The surface this nanobody covers on NusG, a bacterial transcription termination and antitermination protein, is a patch of beta strand flanked by helices and loops. It mixes exposed backbone and hydrophobic side chains with several charged residues.

The target sequence: MALKWYIVQVYSGFESKVKAALDDRIASSMHPEKFGGVVVPTEEIVELVKGKRKTSSRKFYPGYILVRMELDDETWHVINDTAKVSGFLGGREKPAPLSDEEAESILQRMEAGKLKPQPKYFFEYGDEIRVIAGPFKNFNGTVEDVNPEKGKIKVLVSIFGRSTPVELEFVQVTKL

The starting nanobody: EVQLVESGGGLVQAGGSLRLSCVASGINISGHYMAWYRQPPGNERDWVATIGPKGTRYADSVKGRFTVSRDNAKNTLYLQMNSLEPEDTATYYCWDRLKDIWGQGTLVTVSS

Modelled complex:
Amino acid sequence: MALKWYIVQVYSGFESKVKAALDDRIASSMHPEKFGGVVVPTEEIVELVKGKRKTSSRKFYPGYILVRMELDDETWHVINDTAKVSGFLGGREKPAPLSDEEAESILQRMEAGKLKPQPKYFFEYGDEIRVIAGPFKNFNGTVEDVNPEKGKIKVLVSIFGRSTPVELEFVQVTKL
Amino acid sequence: EVQLVESGGGLVQAGGSLRLSCVASGINISGHYMAWYRQPPGNERDWVATIGPKGTRYADSVKGRFTVSRDNAKNTLYLQMNSLEPEDTATYYCWDRLKDIWGQGTLVTVSS
Repeated sequence: MALKWYIVQVYSGFESKVKAALDDRIASSMHPEKFGGVVVPTEEIVELVKGKRKTSSRKFYPGYILVRMELDDETWHVINDTAKVSGFLGGREKPAPLSDEEAESILQRMEAGKLKPQPKYFFEYGDEIRVIAGPFKNFNGTVEDVNPEKGKIKVLVSIFGRSTPVELEFVQVTKL
Repeated sequence: EVQLVESGGGLVQAGGSLRLSCVASGINISGHYMAWYRQPPGNERDWVATIGPKGTRYADSVKGRFTVSRDNAKNTLYLQMNSLEPEDTATYYCWDRLKDIWGQGTLVTVSS
């Protein structure tokens, strides 16, 4: 019994709902052993919301899910008859399976994101930025230091040919 | 290295109970489709139970006697076996169906 990875197109924004529906249908199907899993490719990110850290999820392949399964007429209907599923990538006669190596790379990226969620605002020392709010609006600068816990960033802003250190909030700058 | 290691097998009298463990390392099994299989002496592997995100399924021969469960904090799959019969004698294997990885098995012998 050989399970393969298949790419299934779904309506964008419905990936998690389709996963839940498929998991339910698989649990009640005649042959649940023909399925190995349903995966929504996401990574966790960290946001600063009202000064507090909040973890959320970001989909890195919107509109697609991965299904490990044995593909036959029965299992095809379990997938394709589910609401908000558009179908297998490549169609039924020419489905586009992922290799185990490709799928493993995606799964590892998901696991890495759970251990080290990426920040929504990502600034590093030396990044070029533009100030977009406050008294230094429209000046360019270079990141000197980042304080993610306070949502603060120290920037060397060029004013009259001088580099002036200025403390700003993340929302006041954008990367160039 | 990814591994599944079964333990908890041994000799038990008919009517007795055992709990098998399958400890995963190198992968997180939370939410995975996983299964228990058994291989009686001189026979092929037979399906015992499946656990997925939304439920469990059991072979007719073990329904009501065996329970599969998962402890995500310990990264361990369990098989609680009650009311054991001599026909339950086998090597028991766990299988992570998402990653297609088998354990090496643990022997259960049920004497009359």

All structures here are predictions, and every outcome is computed from them, not measured. Residues are numbered sequentially along each chain, not by an antibody scheme. Each trial makes swaps in the best binder so far, called the reference.

The first trial is K54G in CDR2, where the lysine lies against the target's D23 and forms a salt bridge with D24. Predicted affinity is higher, so the swap stays. Glycine only grazes the helix, but binder Y33 now reaches target F35, and binder R57 reaches A27. Removing the side chain may let the loop settle closer.

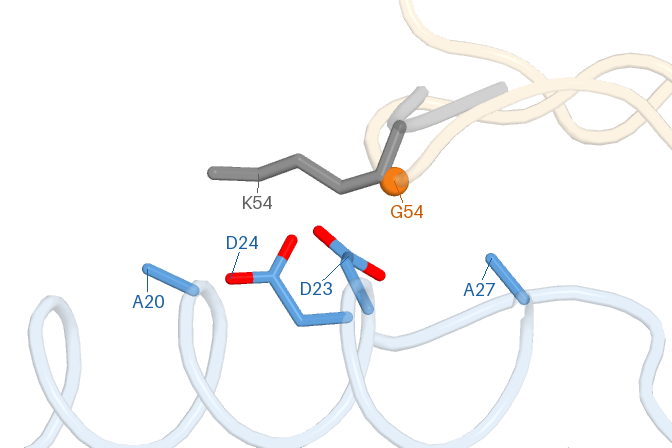
K54G beside target D23, D24 and A27, with the old side chain gray, the new one orange and target residues blue. The close-ups each come from a single predicted structure, whose polar contacts are dashed; some don't hold up in repeat predictions, and the text doesn't count them.

Next, Y33F is paired with R57K. The CDR1 tyrosine hydrogen-bonds to target D23 and rests on I26 and F35 through G37, while the CDR2 arginine bonds to the backbone of A27 and S29. The pair is far inferior by the score. No reliable pose emerges. Both swaps remove hydrogen-bonding groups, and either could be responsible.

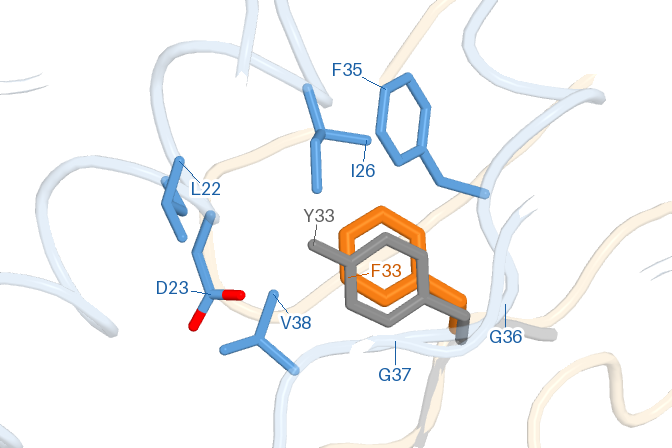
Y33F among target D23, I26 and F35 through V38.

Trial 3 combines R97G and K99R in CDR3. R97 bonds to the target backbone at E33 and F35, and K99 pairs with E104. This combination is predicted to be advantageous and becomes the reference. The backbone of G97 bonds to target R68, while R99 bridges both E104 and E111 and leans on L107. Binder W47 also gains target P32 and E33, and binder W95 gains L3. Arginine's reach and glycine's compactness may both help, but their effects cannot be separated.

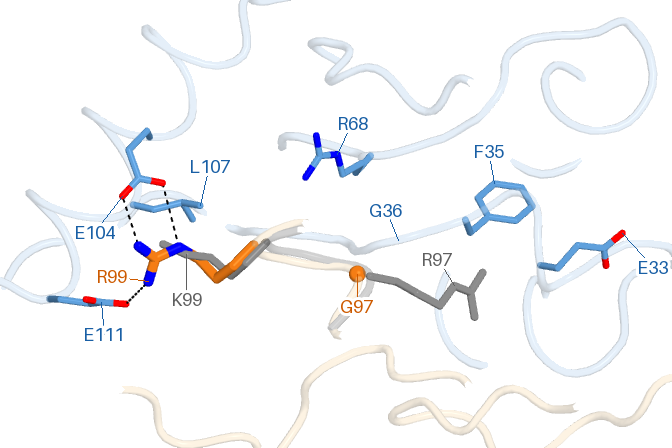
R97G and K99R with target E33, F35, R68, E104, L107 and E111.

G54Q puts a side chain on the glycine that skims target D23, D24 and A27. By the model, this variant is less likely to bind. Glutamine does contact both aspartates, but so did lysine, which suggests that room or flexibility matters more here than contact.

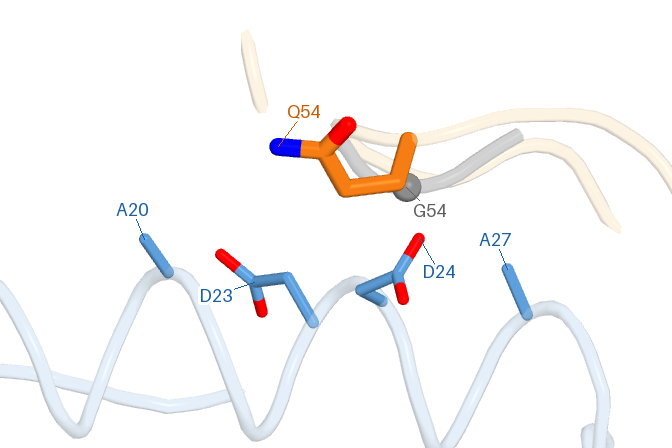
G54Q near target D23, D24 and A27.

Trial 5 makes T50L and L98I. The CDR2 threonine hardly meets target E33, whereas the CDR3 leucine sits on W5 and L107 and bonds backbone to backbone with G36. The swaps are predicted to be tolerated, with no clear gain, so the reference stands. L50 remains peripheral. I98 keeps the G36 bond and adds a backbone bond to R68, perhaps offsetting its reduced packing.

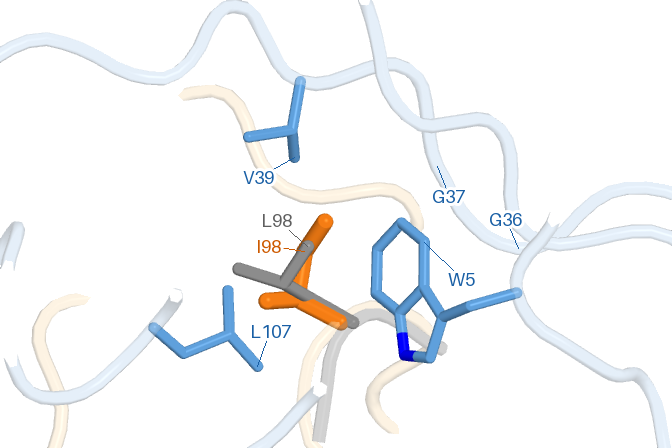
L98I with target W5, G36, G37 and L107.

Y33S and R99G follow, replacing the tyrosine on target D23 and I26 and the arginine between E104 and E111. Predicted affinity is much lower. The model cannot place this binder with confidence, plausibly because two separate anchors disappear at once.

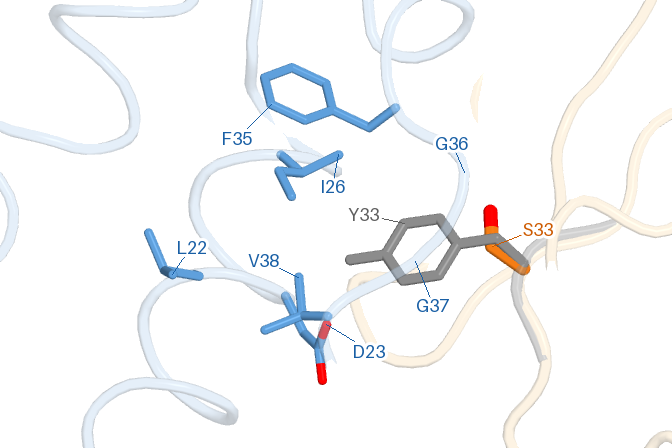
Y33S, laid onto the reference's pose, near target D23, I26 and G36.

In trial 7, P53E replaces a CDR2 proline resting on target D23, and R99N replaces the arginine that bridges the two glutamates. The result is far inferior by the score. E53 finds a salt bridge with target K19 but brings negative charge close to D23, while N99 loses both bridges and only brushes R68 and L107. Repulsion and lost attraction could each contribute.

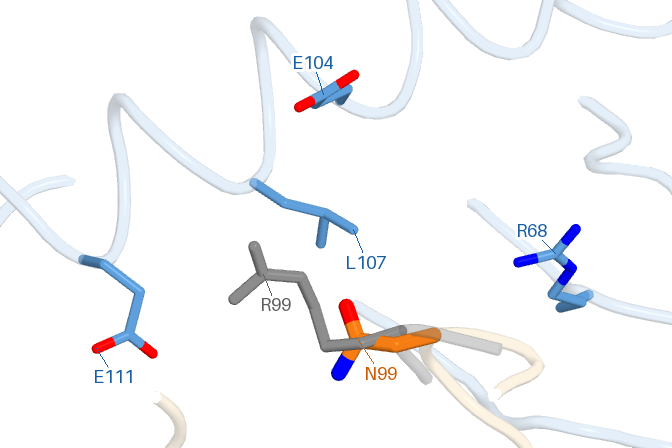
R99N with target R68, E104, L107 and E111.

G55A adds a methyl group to a CDR2 glycine in faint contact with target A27. The swap is predicted to be damaging. Alanine's contact is just as faint, so contacts offer no explanation, though the loop may need a backbone shape that suits glycine.

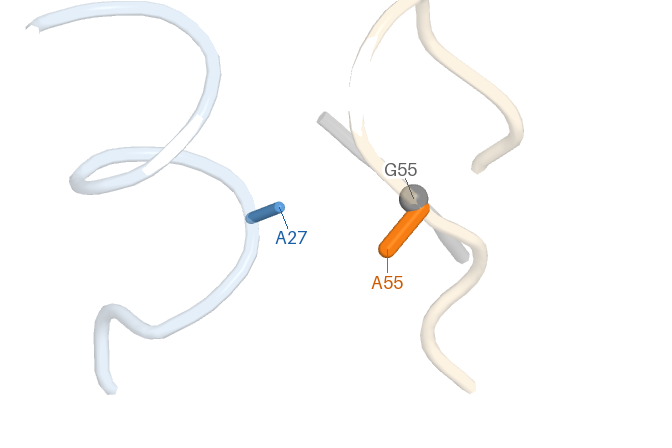
G55A beside target A27.

Trial 9 is D100T, at a CDR3 aspartate that forms a salt bridge with target R68. The model rates this design more likely to bind, and it becomes the reference. Threonine hydrogen-bonds to the same arginine. A neutral partner may cost less to strip of water, or sit more comfortably on a surface that also carries acidic residues.

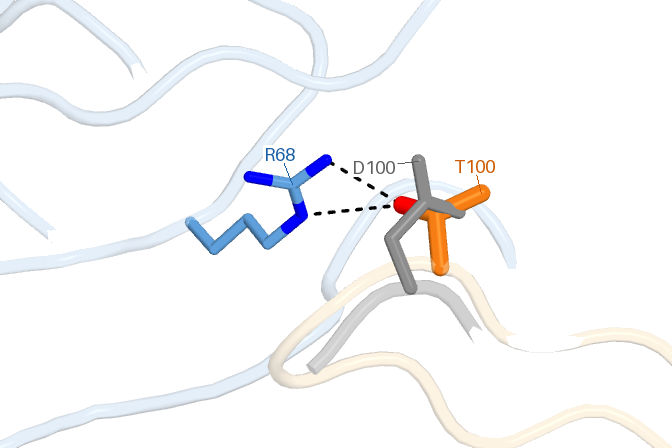
D100T beside target R68.

G97S changes the glycine whose backbone bonds to target R68. Predicted affinity is far lower. Serine keeps that bond and touches G36, but binder L98 loses target L107, and binder R99 loses its bridge to E111. Even a small side chain seems to displace the neighbouring residues.

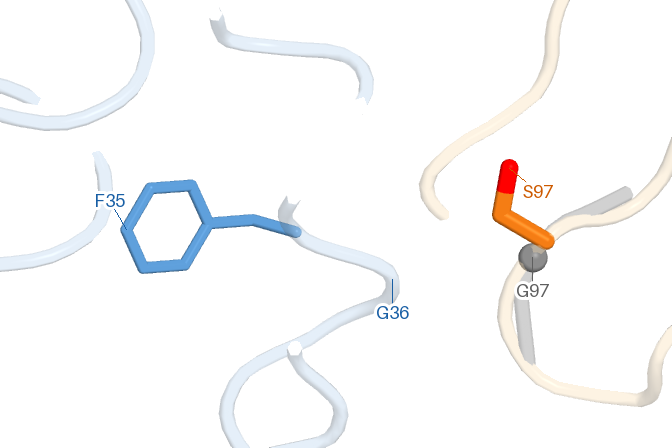
G97S against target F35 and G36.

Trial 11 joins Y33N to L98I, altering the tyrosine bonded to target D23 and the leucine on W5 and L107. This design is inferior by the score. N33 bonds to the backbone of F35 and G36 but gives up D23 and I26. I98 packs on W5, G37 and L107 and bonds to R68, while binder G97 loses its own R68 bond and T100 picks up target L3. Since L98I was tolerated alongside T50L, asparagine is the likelier cause.

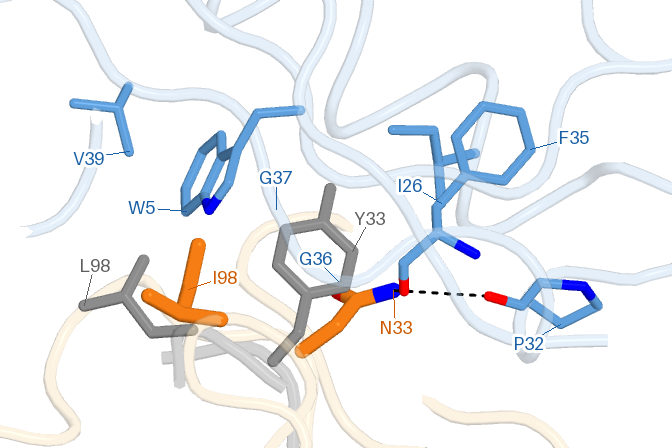
Y33N and L98I with target W5, I26, F35, G36 and G37.

Y33F is then tried alone, removing just the hydroxyl from the tyrosine that bonds to target D23. It is predicted to be severely damaging. The ring still covers D23, I26, G36 and G37, and binder L98 even gains a backbone bond to R68. The missing hydrogen bond is the likely cause, as a bare ring offers the aspartate no polar partner.

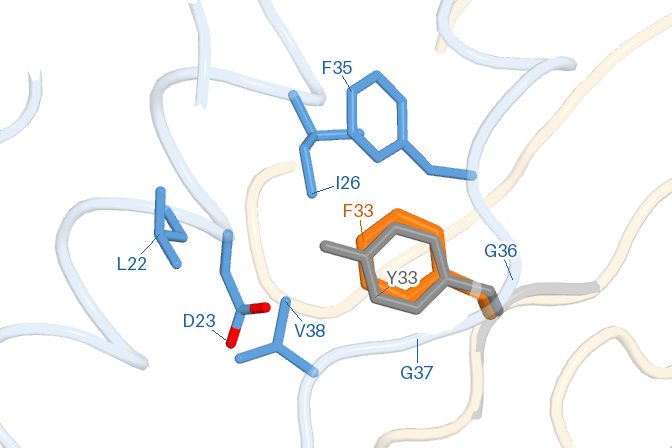
Y33F with target D23, I26, G36 and G37.

With G97F, an aromatic ring replaces the glycine bonded to target R68. By the model, binding is much less likely. There is no trustworthy pose to inspect, but together with serine, the result suggests that this loop arrangement leaves little room for a side chain.

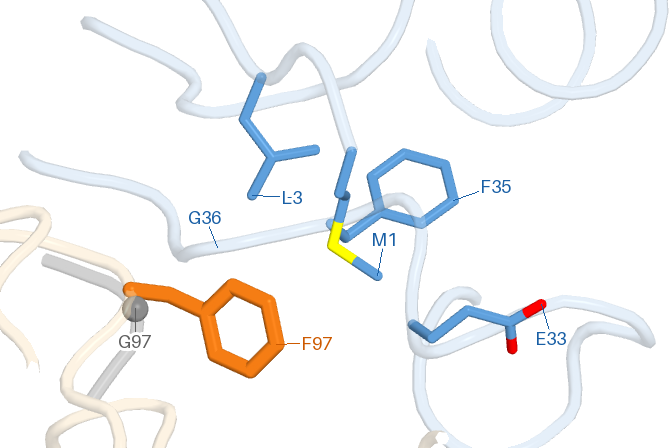
G97F near target L3, E33, F35 and G36.

Trial 14 pairs G55Y, at the glycine skimming target A27, with L98F, at the leucine on W5 and L107. The pair is greatly inferior by the score. Y55 packs on A27, and F98 spreads over W5, G36, G37 and V39 but leaves L107. Binder W47, R57 and R99 lose packing against target E33, A27 and E104 respectively. The added bulk, at either site, may push the binder out of position.

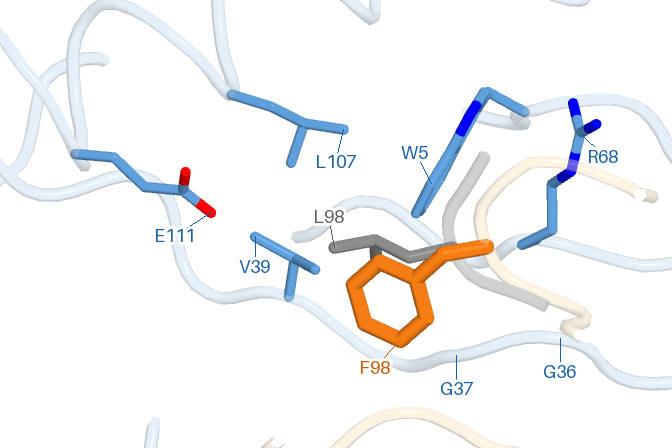
L98F with target W5, G36, G37, V39 and L107.

L98V shortens that same leucine, which lies on target W5 and L107 and pairs with the G36 backbone. Predicted affinity is again much lower. Valine retains these contacts, yet binder G97 loses its bond to target R68, and R99 loses its E111 bridge and its packing on E104. Isoleucine branches similarly and was tolerated in trial 5, so valine's smaller size may be what unsettles the loop.

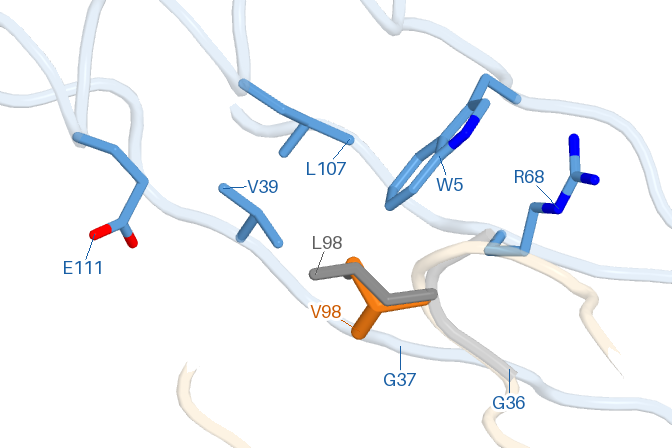
L98V with target W5, G36, R68, L107 and E111.

The best design is therefore the reference from trial 9, carrying K54G, R97G, K99R and D100T. It is far superior to the start by the score, and its interface is predicted with confidence.

The final sequence: EVQLVESGGGLVQAGGSLRLSCVASGINISGHYMAWYRQPPGNERDWVATIGPGGTRYADSVKGRFTVSRDNAKNTLYLQMNSLEPEDTATYYCWDGLRTIWGQGTLVTVSS

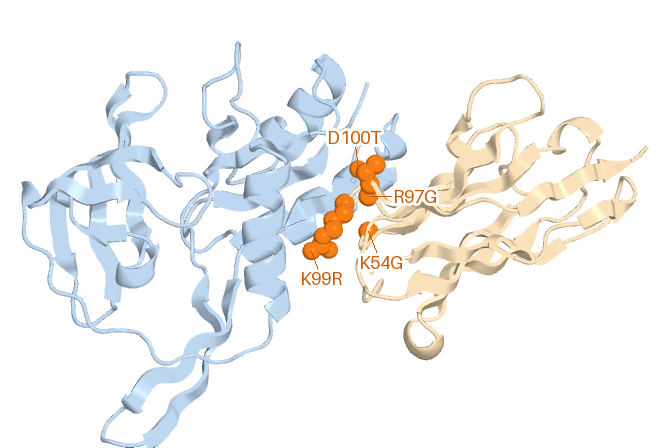
The final complex, with the target pale blue, the binder pale orange and side chains that differ from the start as orange spheres.

For this target, the predictions favor a tyrosine at binder position 33, with its ring over target I26, G36 and G37 and its hydroxyl on D23. In CDR3 they favor glycine at 97, a leucine-sized hydrophobic residue at 98 against W5 and L107, arginine at 99 spanning E104 and E111, and a neutral hydrogen-bonding threonine at 100 facing R68. Binder W47, P53, R57 and W95 complete the modelled interface, though none was varied alone. The predictions discourage side chains at 54, 55 and 97, shrinking 98 and removing the hydroxyl at 33. More tentatively, because the evidence comes from paired swaps, they also argue against an aromatic ring at 98, an acid beside target D23 and losing the positive charge at 99.